Designing a nanobody against a DUF5666 domain-containing protein

The target is a DUF5666 domain-containing protein from Chloroflexota.

Target sequence: MALILFQFAVLSCAKAMTDSDLGIDRGLVSEVSALSLTTVNWFEIEAEAGTVIRFRAEGSLGEFTPSHLRQHMITGEPVLVSFVIRKGEKIAIEVEDSSLP

Starting nanobody, numbered sequentially along the chain: QVQLVESGGGLVQAGGSLRLSCAASRSDAKVLLMGWYRQAPGKQRELVADILINGTAMYADSVKGRFTIARDNAKNTAYLQMNSLKPEDTAVYYCNAIVYRGRKQNLWGQGTQVTVSS

Backbone model:
Amino acid sequence: MALILFQFAVLSCAKAMTDSDLGIDRGLVSEVSALSLTTVNWFEIEAEAGTVIRFRAEGSLGEFTPSHLRQHMITGEPVLVSFVIRKGEKIAIEVEDSSLP
Amino acid sequence: QVQLVESGGGLVQAGGSLRLSCAASRSDAKVLLMGWYRQAPGKQRELVADILINGTAMYADSVKGRFTIARDNAKNTAYLQMNSLKPEDTAVYYCNAIVYRGRKQNLWGQGTQVTVSS
Repeated sequence: MALILFQFAVLSCAKAMTDSDLGIDRGLVSEVSALSLTTVNWFEIEAEAGTVIRFRAEGSLGEFTPSHLRQHMITGEPVLVSFVIRKGEKIAIEVEDSSLP
Repeated sequence: QVQLVESGGGLVQAGGSLRLSCAASRSDAKVLLMGWYRQAPGKQRELVADILINGTAMYADSVKGRFTIARDNAKNTAYLQMNSLKPEDTAVYYCNAIVYRGRKQNLWGQGTQVTVSS
């Protein structure tokens, strides 16, 4: 029993610590910083209460290039940002269109 | 396999109330977002309300002040309290969730009929 609980706790804890840091925010893109035409450095969204949230990117966000994010700023269509927290920073791992109007 | 278990719904007179529930199966699933969409005959599906894991909720303008969404993260369950119901609220209500369990999944329930009689 103790060994099984230890192995399960270690595997679940390591996965849960990674998964428990996983979060999601929604808002309107308010600022975009690019490293290149295709690579986002960081961007900000304004959540419904007016709170500005910054995300750092550490790699490709797929079809959400800097220009795609800037298009969302212009159209006012919100995004959903999945992120992990690392050293107090939100690191975007995926961006998608909000299913909302 | 994570599934959404829906309950609630039914027939109610205008001015009445109903409460919908939606639970994600699997206690080790992380439910990032839960909410409801509705679709009336001949109309496009529309968001009713959703709530993020951080507790932030969003409502369609047509339901603000009448509907309240809440979640119990310990049970991976969301609740939609529907008050002051109107005939125009008649629709099939679909639970929607974004869950993470090894991978991120966008899940839909089978839908629950809500009928508001005048």

Every structure and binding outcome here comes from computation, not measurement.

What happens with T56N and K104L? The binder's CDR2 Thr56 has no steady contact, while its CDR3 Lys104 hydrogen-bonds to target Ser82 and forms salt bridges with Glu94 and Glu96. The pair is expected to reduce affinity, so the start remains the running best. Asn56 hydrogen-bonds to target Glu48, and Leu104 packs against Ile93 and Glu94. The lost charge pairing may matter, but neither swap is isolated.

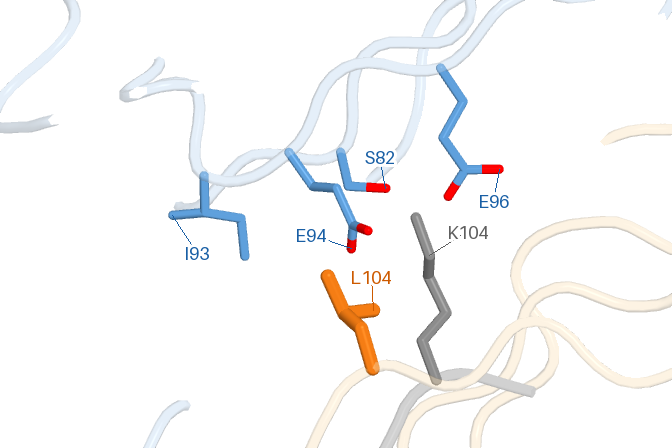
K104L, with the old side chain gray, the new one orange, and target Ser82, Ile93, Glu94 and Glu96 blue. These views use one predicted model apiece and draw its polar contacts as dashes; the text counts only contacts that most of the models share.

How do Y100F and K104S fare? In CDR3, Tyr100 rests on target Asp19 and Leu22, and Lys104 pairs with the glutamates. This variant is expected to be a much weaker binder, with no reliable pose. Serine offers neither lysine's charge nor its reach, a possible cause.

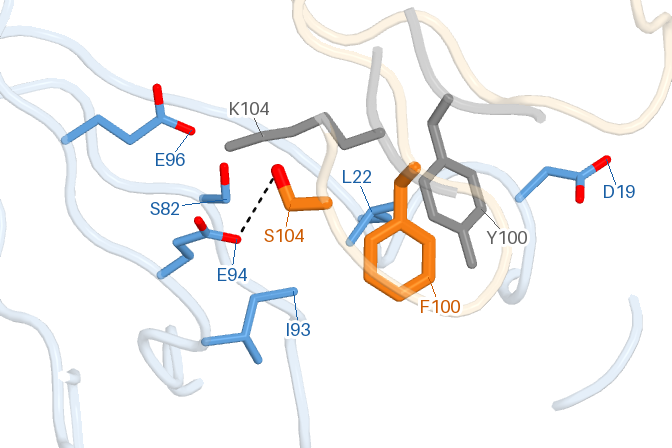
K104S and Y100F near target Asp19, Leu22, Glu94 and Glu96.

What about L32E with I53Y? CDR1 Leu32 lies against the target strand at Leu22, Gly23 and Ile24, and CDR2 Ile53 only grazes Ile24. The swaps are predicted to destabilize the complex severely, leaving no dependable pose. A charge probably suits this nonpolar patch poorly, though tyrosine's bulk could also interfere.

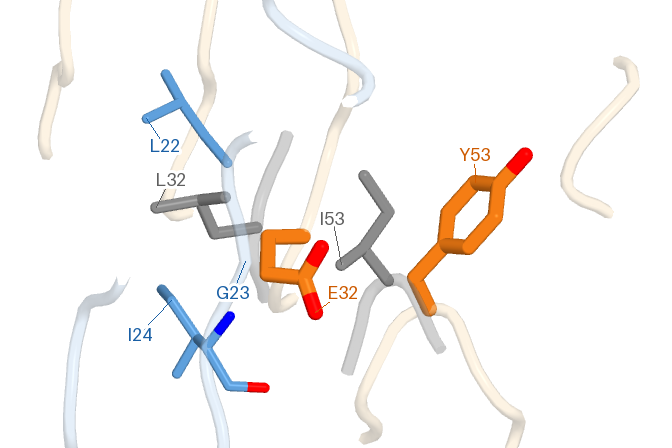
L32E and I53Y beside target Leu22, Gly23 and Ile24.

Do I98V and Y100F change anything? CDR3 Ile98 brushes target Ile24 and Leu80, and Tyr100 contacts Asp19 and Leu22. Both are predicted to be tolerated, with no clear gain, so the running best stays. Val98 makes no steady contact, and Phe100 keeps Leu22. The tyrosine hydroxyl seems dispensable, which casts suspicion on K104S in the second step.

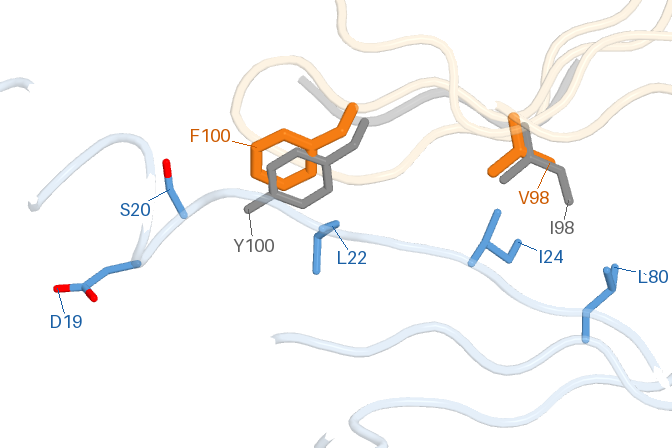
Y100F and I98V with target Asp19, Leu22, Ile24 and Leu80.

What follows from L32F and L52S? Leu32 covers target Leu22 through Ile24, and CDR2 Leu52 continues along Ile24, Asp25 and Arg26. The design is predicted to bind far more weakly, and no trustworthy pose emerges. Enlarging one leucine while shrinking the other may spoil the fit along this strand.

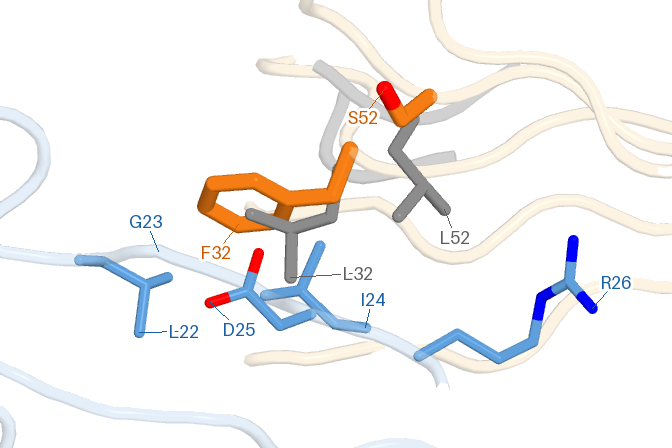
L32F and L52S along target Leu22 through Arg26.

How does the complex respond to I53Y and M58Y? In CDR2, Ile53 skims target Ile24 and Met58 leans on Arg26. The pair is predicted to be highly damaging, with no convincing pose. The rings may crowd the interface, but there are no contacts to confirm it.

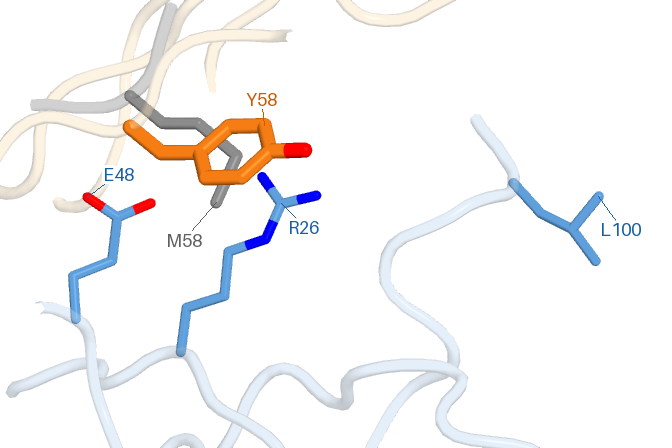
M58Y near target Arg26, Glu48 and Leu100.

What do L33S and M58E do? CDR1 Leu33 contacts target Leu80, and Met58 contacts Arg26. Together they are expected to reduce affinity sharply. Glu58 keeps that packing and adds a salt bridge to Arg26, but Ser33 has no steady partner. The new charge pair apparently cannot make up for the lost hydrophobic contact.

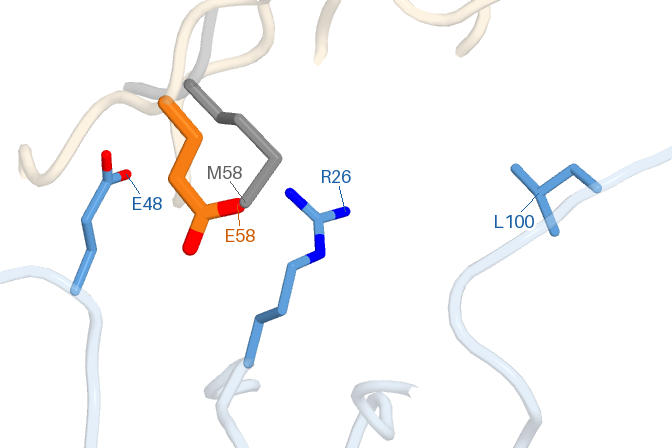
M58E near target Arg26, Glu48 and Leu100.

Where do K30Y and Y100L lead? CDR1 Lys30 hydrogen-bonds to the target backbone at Asp19, Ser20 and Leu22, while Tyr100 lies on Asp19 and Leu22. A much weaker binder is expected. Tyr30 packs on Ser20 and keeps the backbone bonds except that to Asp19, and Leu100 retains tyrosine's partners. These modest differences hardly explain the drop, though lysine's charge may suit this acidic stretch.

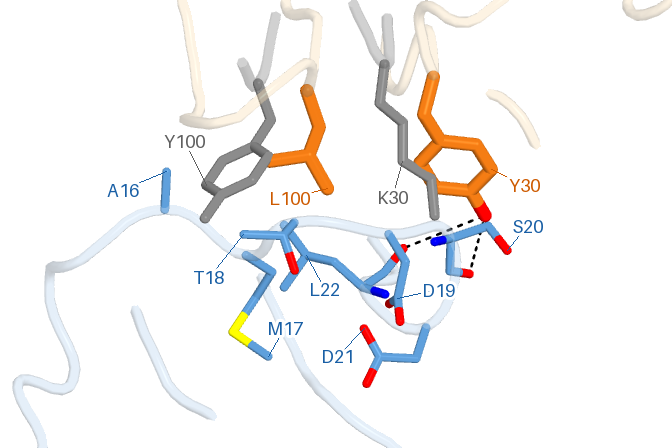
K30Y and Y100L beside target Ala16 through Leu22.

What if L33S accompanies L52S? Leu33 meets target Leu80, and Leu52 spans Ile24 through Arg26. This design is predicted to bind more weakly. The pose shifts, with Ser33 just reaching Ile24 and Ser52 hydrogen-bonding to Asp25, while the binder's Asn54 loses its own bond to Asp25. New contacts elsewhere seem not to replace the leucines' packing.

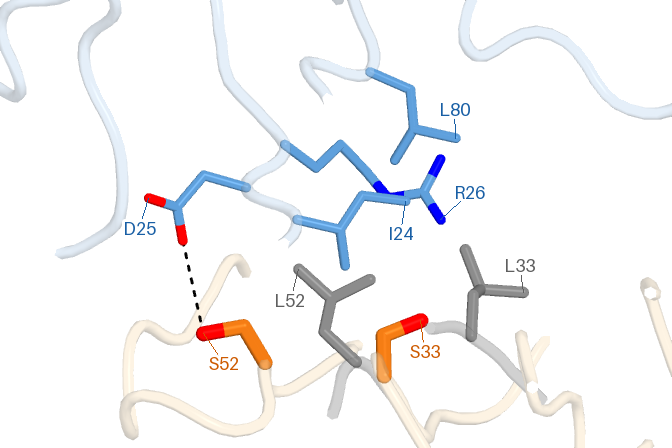
L52S and L33S with target Ile24, Asp25, Arg26 and Leu80.

What comes of M58Q and I98K? Met58 sits against target Arg26, and Ile98 lightly touches Ile24 and Leu80. The pair is expected to enhance affinity and becomes the running best. Gln58 still packs on Arg26, while Lys98 packs on Leu80 and forms a salt bridge with Glu96. Lysine plausibly suits a site where a nonpolar patch borders acidic residues, although the swaps are not separated here.

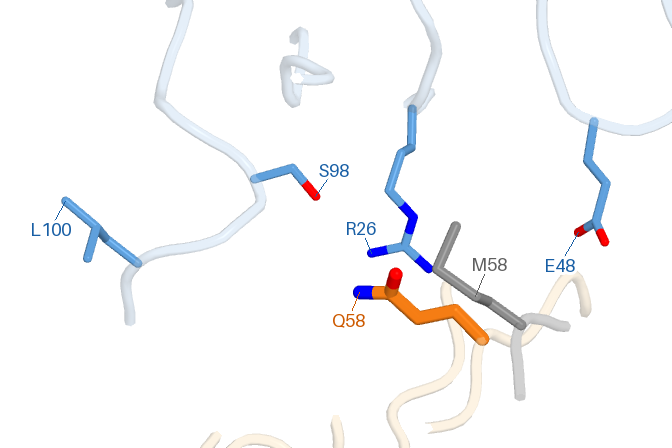
M58Q with target Arg26, Glu48, Ser98 and Leu100.

How do L33P and D50S affect this design? Leu33 rests on target Leu80, and CDR2 Asp50 forms a salt bridge with Arg26. They are predicted to destabilize the complex greatly, and no pose is credible. Proline may distort the backbone, and serine cannot balance arginine's charge.

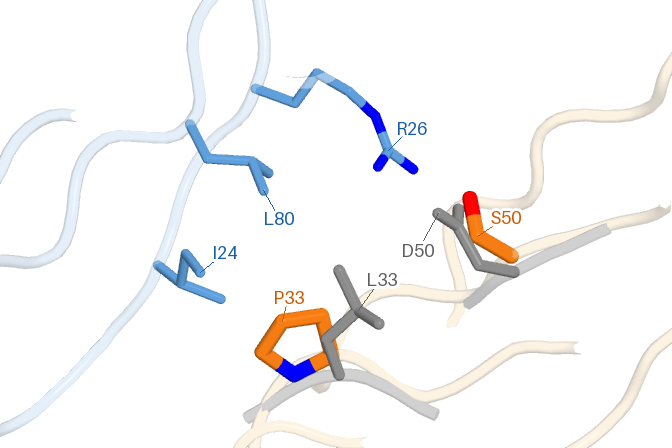
L33P and D50S, laid onto the earlier design's pose, near target Ile24, Arg26 and Leu80.

What is the effect of A57T with K104L? CDR2 Ala57 grazes target Arg26 and Glu48, and Lys104 bonds to Ser82, Glu94 and Glu96. This combination is predicted to be advantageous and is carried forward as the running best. Thr57 only brushes Glu48, while Leu104 packs against Ile93 and Glu94. The binder's Tyr37 also gains contact with target Leu100, and its Leu52 with Leu80. Unlike in the first step, Lys98 can now pair with the glutamates, perhaps freeing position 104 for packing, though the accompanying swap differs too.

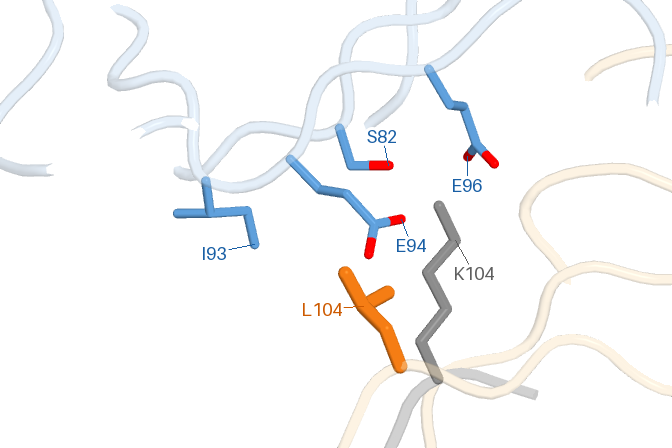
K104L beside target Ser82, Ile93, Glu94 and Glu96.

How do L33F and D50Y perform? Leu33 contacts target Leu80, and Asp50 pairs with Arg26. The variant is predicted to bind much more weakly. Phe33 has no steady contact. Tyr50 packs on Arg26 and hydrogen-bonds to it and to target Ser98, but the salt bridge is gone, as are the binder's Leu47 and Trp108 contacts with the target's tail. The added bulk likely disturbs neighboring packing.

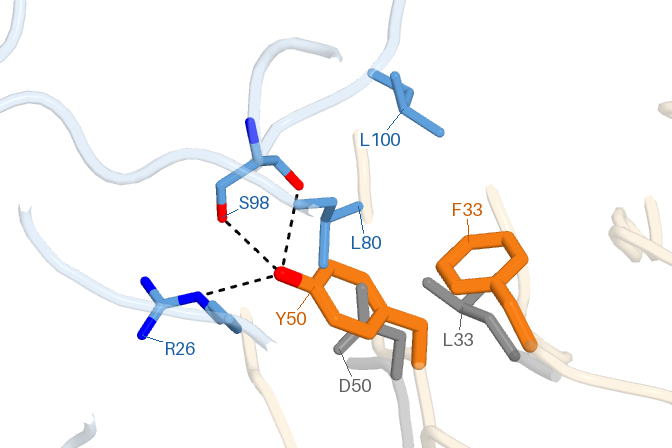
D50Y and L33F with target Arg26, Leu80, Ser98 and Leu100.

What happens on reverting with T57A and Q58M? Thr57 skims target Glu48, while Gln58 packs on Arg26 and, in the running best, hydrogen-bonds to Ser98. Predicted affinity is about unchanged, and Thr57 and Gln58 stay. Ala57 grazes Arg26 and Glu48, and Met58 keeps only the Arg26 packing. This suggests that the earlier gains come mainly from Lys98 and Leu104.

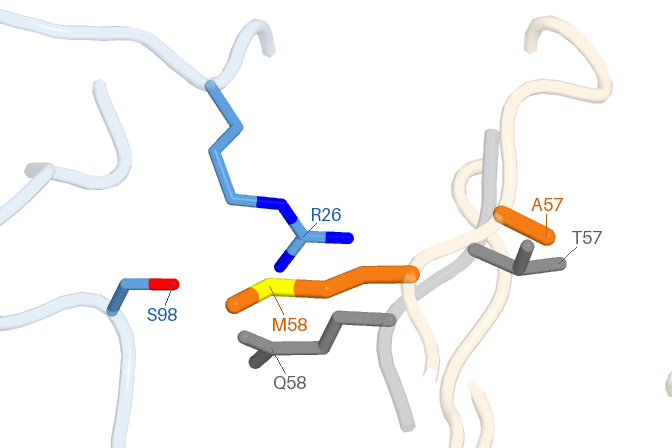
Q58M and T57A near target Arg26 and Ser98.

What about L33F with L104N? Leu33 touches target Leu80, and Leu104 lies against Ile93 and Glu94. These swaps are expected to reduce affinity. Phe33 now packs on Ile24 and Leu80, while Asn104 hydrogen-bonds to Glu94 but leaves Ile93. Lost nonpolar contact is a plausible cause, although phenylalanine may also fit less well.

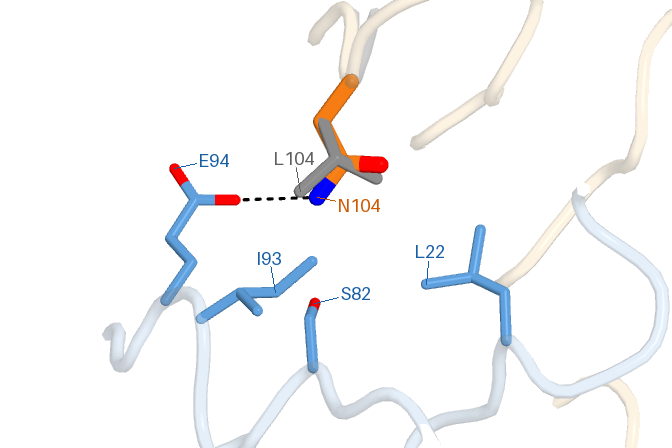
L104N with target Leu22, Ser82, Ile93 and Glu94.

How do L52T and K98N fare? Leu52 covers target Ile24 through Arg26 plus Leu80, and Lys98 forms salt bridges with Glu94 and Glu96. The pair is predicted to be very damaging and is not kept. Thr52 reaches only Ile24, and Asn98 offers just a hydrogen bond to Glu96. The binder's Tyr37 and Asn54 also lose their hydrogen bonds. The shorter side chains probably sacrifice both packing and charge pairing.

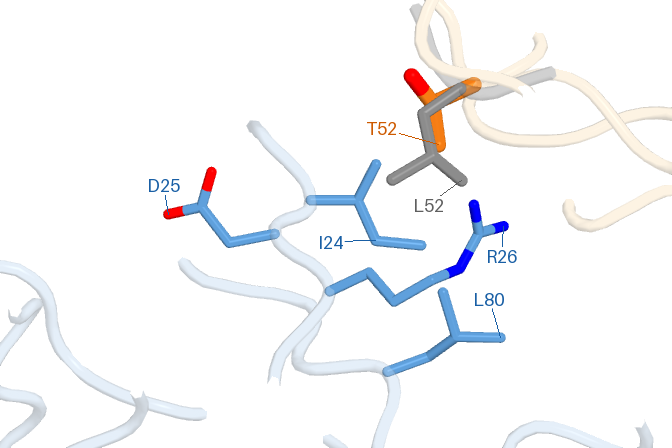
L52T beside target Ile24, Asp25, Arg26 and Leu80.

The best design overall carries A57T, M58Q, I98K and K104L. It is expected to be a far stronger binder than the start, and its interface is modelled with confidence.

Final sequence: QVQLVESGGGLVQAGGSLRLSCAASRSDAKVLLMGWYRQAPGKQRELVADILINGTTQYADSVKGRFTIARDNAKNTAYLQMNSLKPEDTAVYYCNAKVYRGRLQNLWGQGTQVTVSS

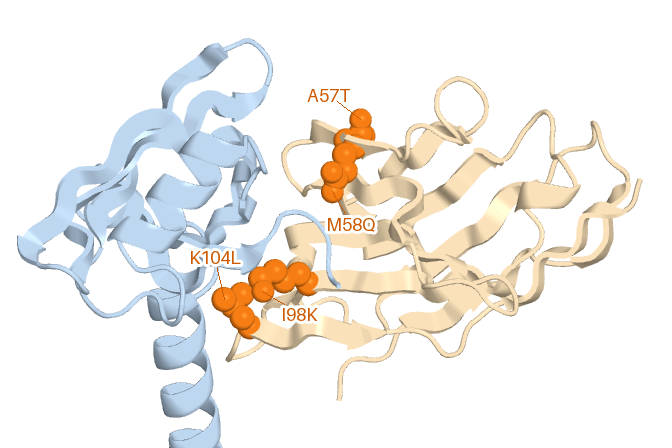
The final complex, with the target pale blue, the binder pale orange and the changed side chains as orange spheres.

The predictions favor leucines at binder positions 32, 33 and 52, covering the target's Leu22 to Arg26 strand and Leu80. Around them, they favor Lys30 for the backbone near target Asp19, Asp50 for Arg26, Asn54 for Asp25, and an aromatic residue at 100 for Leu22. In CDR3, the preferred combination is Lys98 facing target Glu94 and Glu96, with Leu104 against Ile93. The framework's Tyr37, Leu47 and Trp108 hold the target's tail at Ser99 and Leu100.

Binder position 57 appears to accept alanine or threonine, and 58 methionine or glutamine. The predictions argue against resizing the central leucines or making them polar, removing the charge at 50 or 98, and placing tyrosine at 53 or a short polar residue at 104. Because every step pairs two swaps, these single-position preferences remain inferences.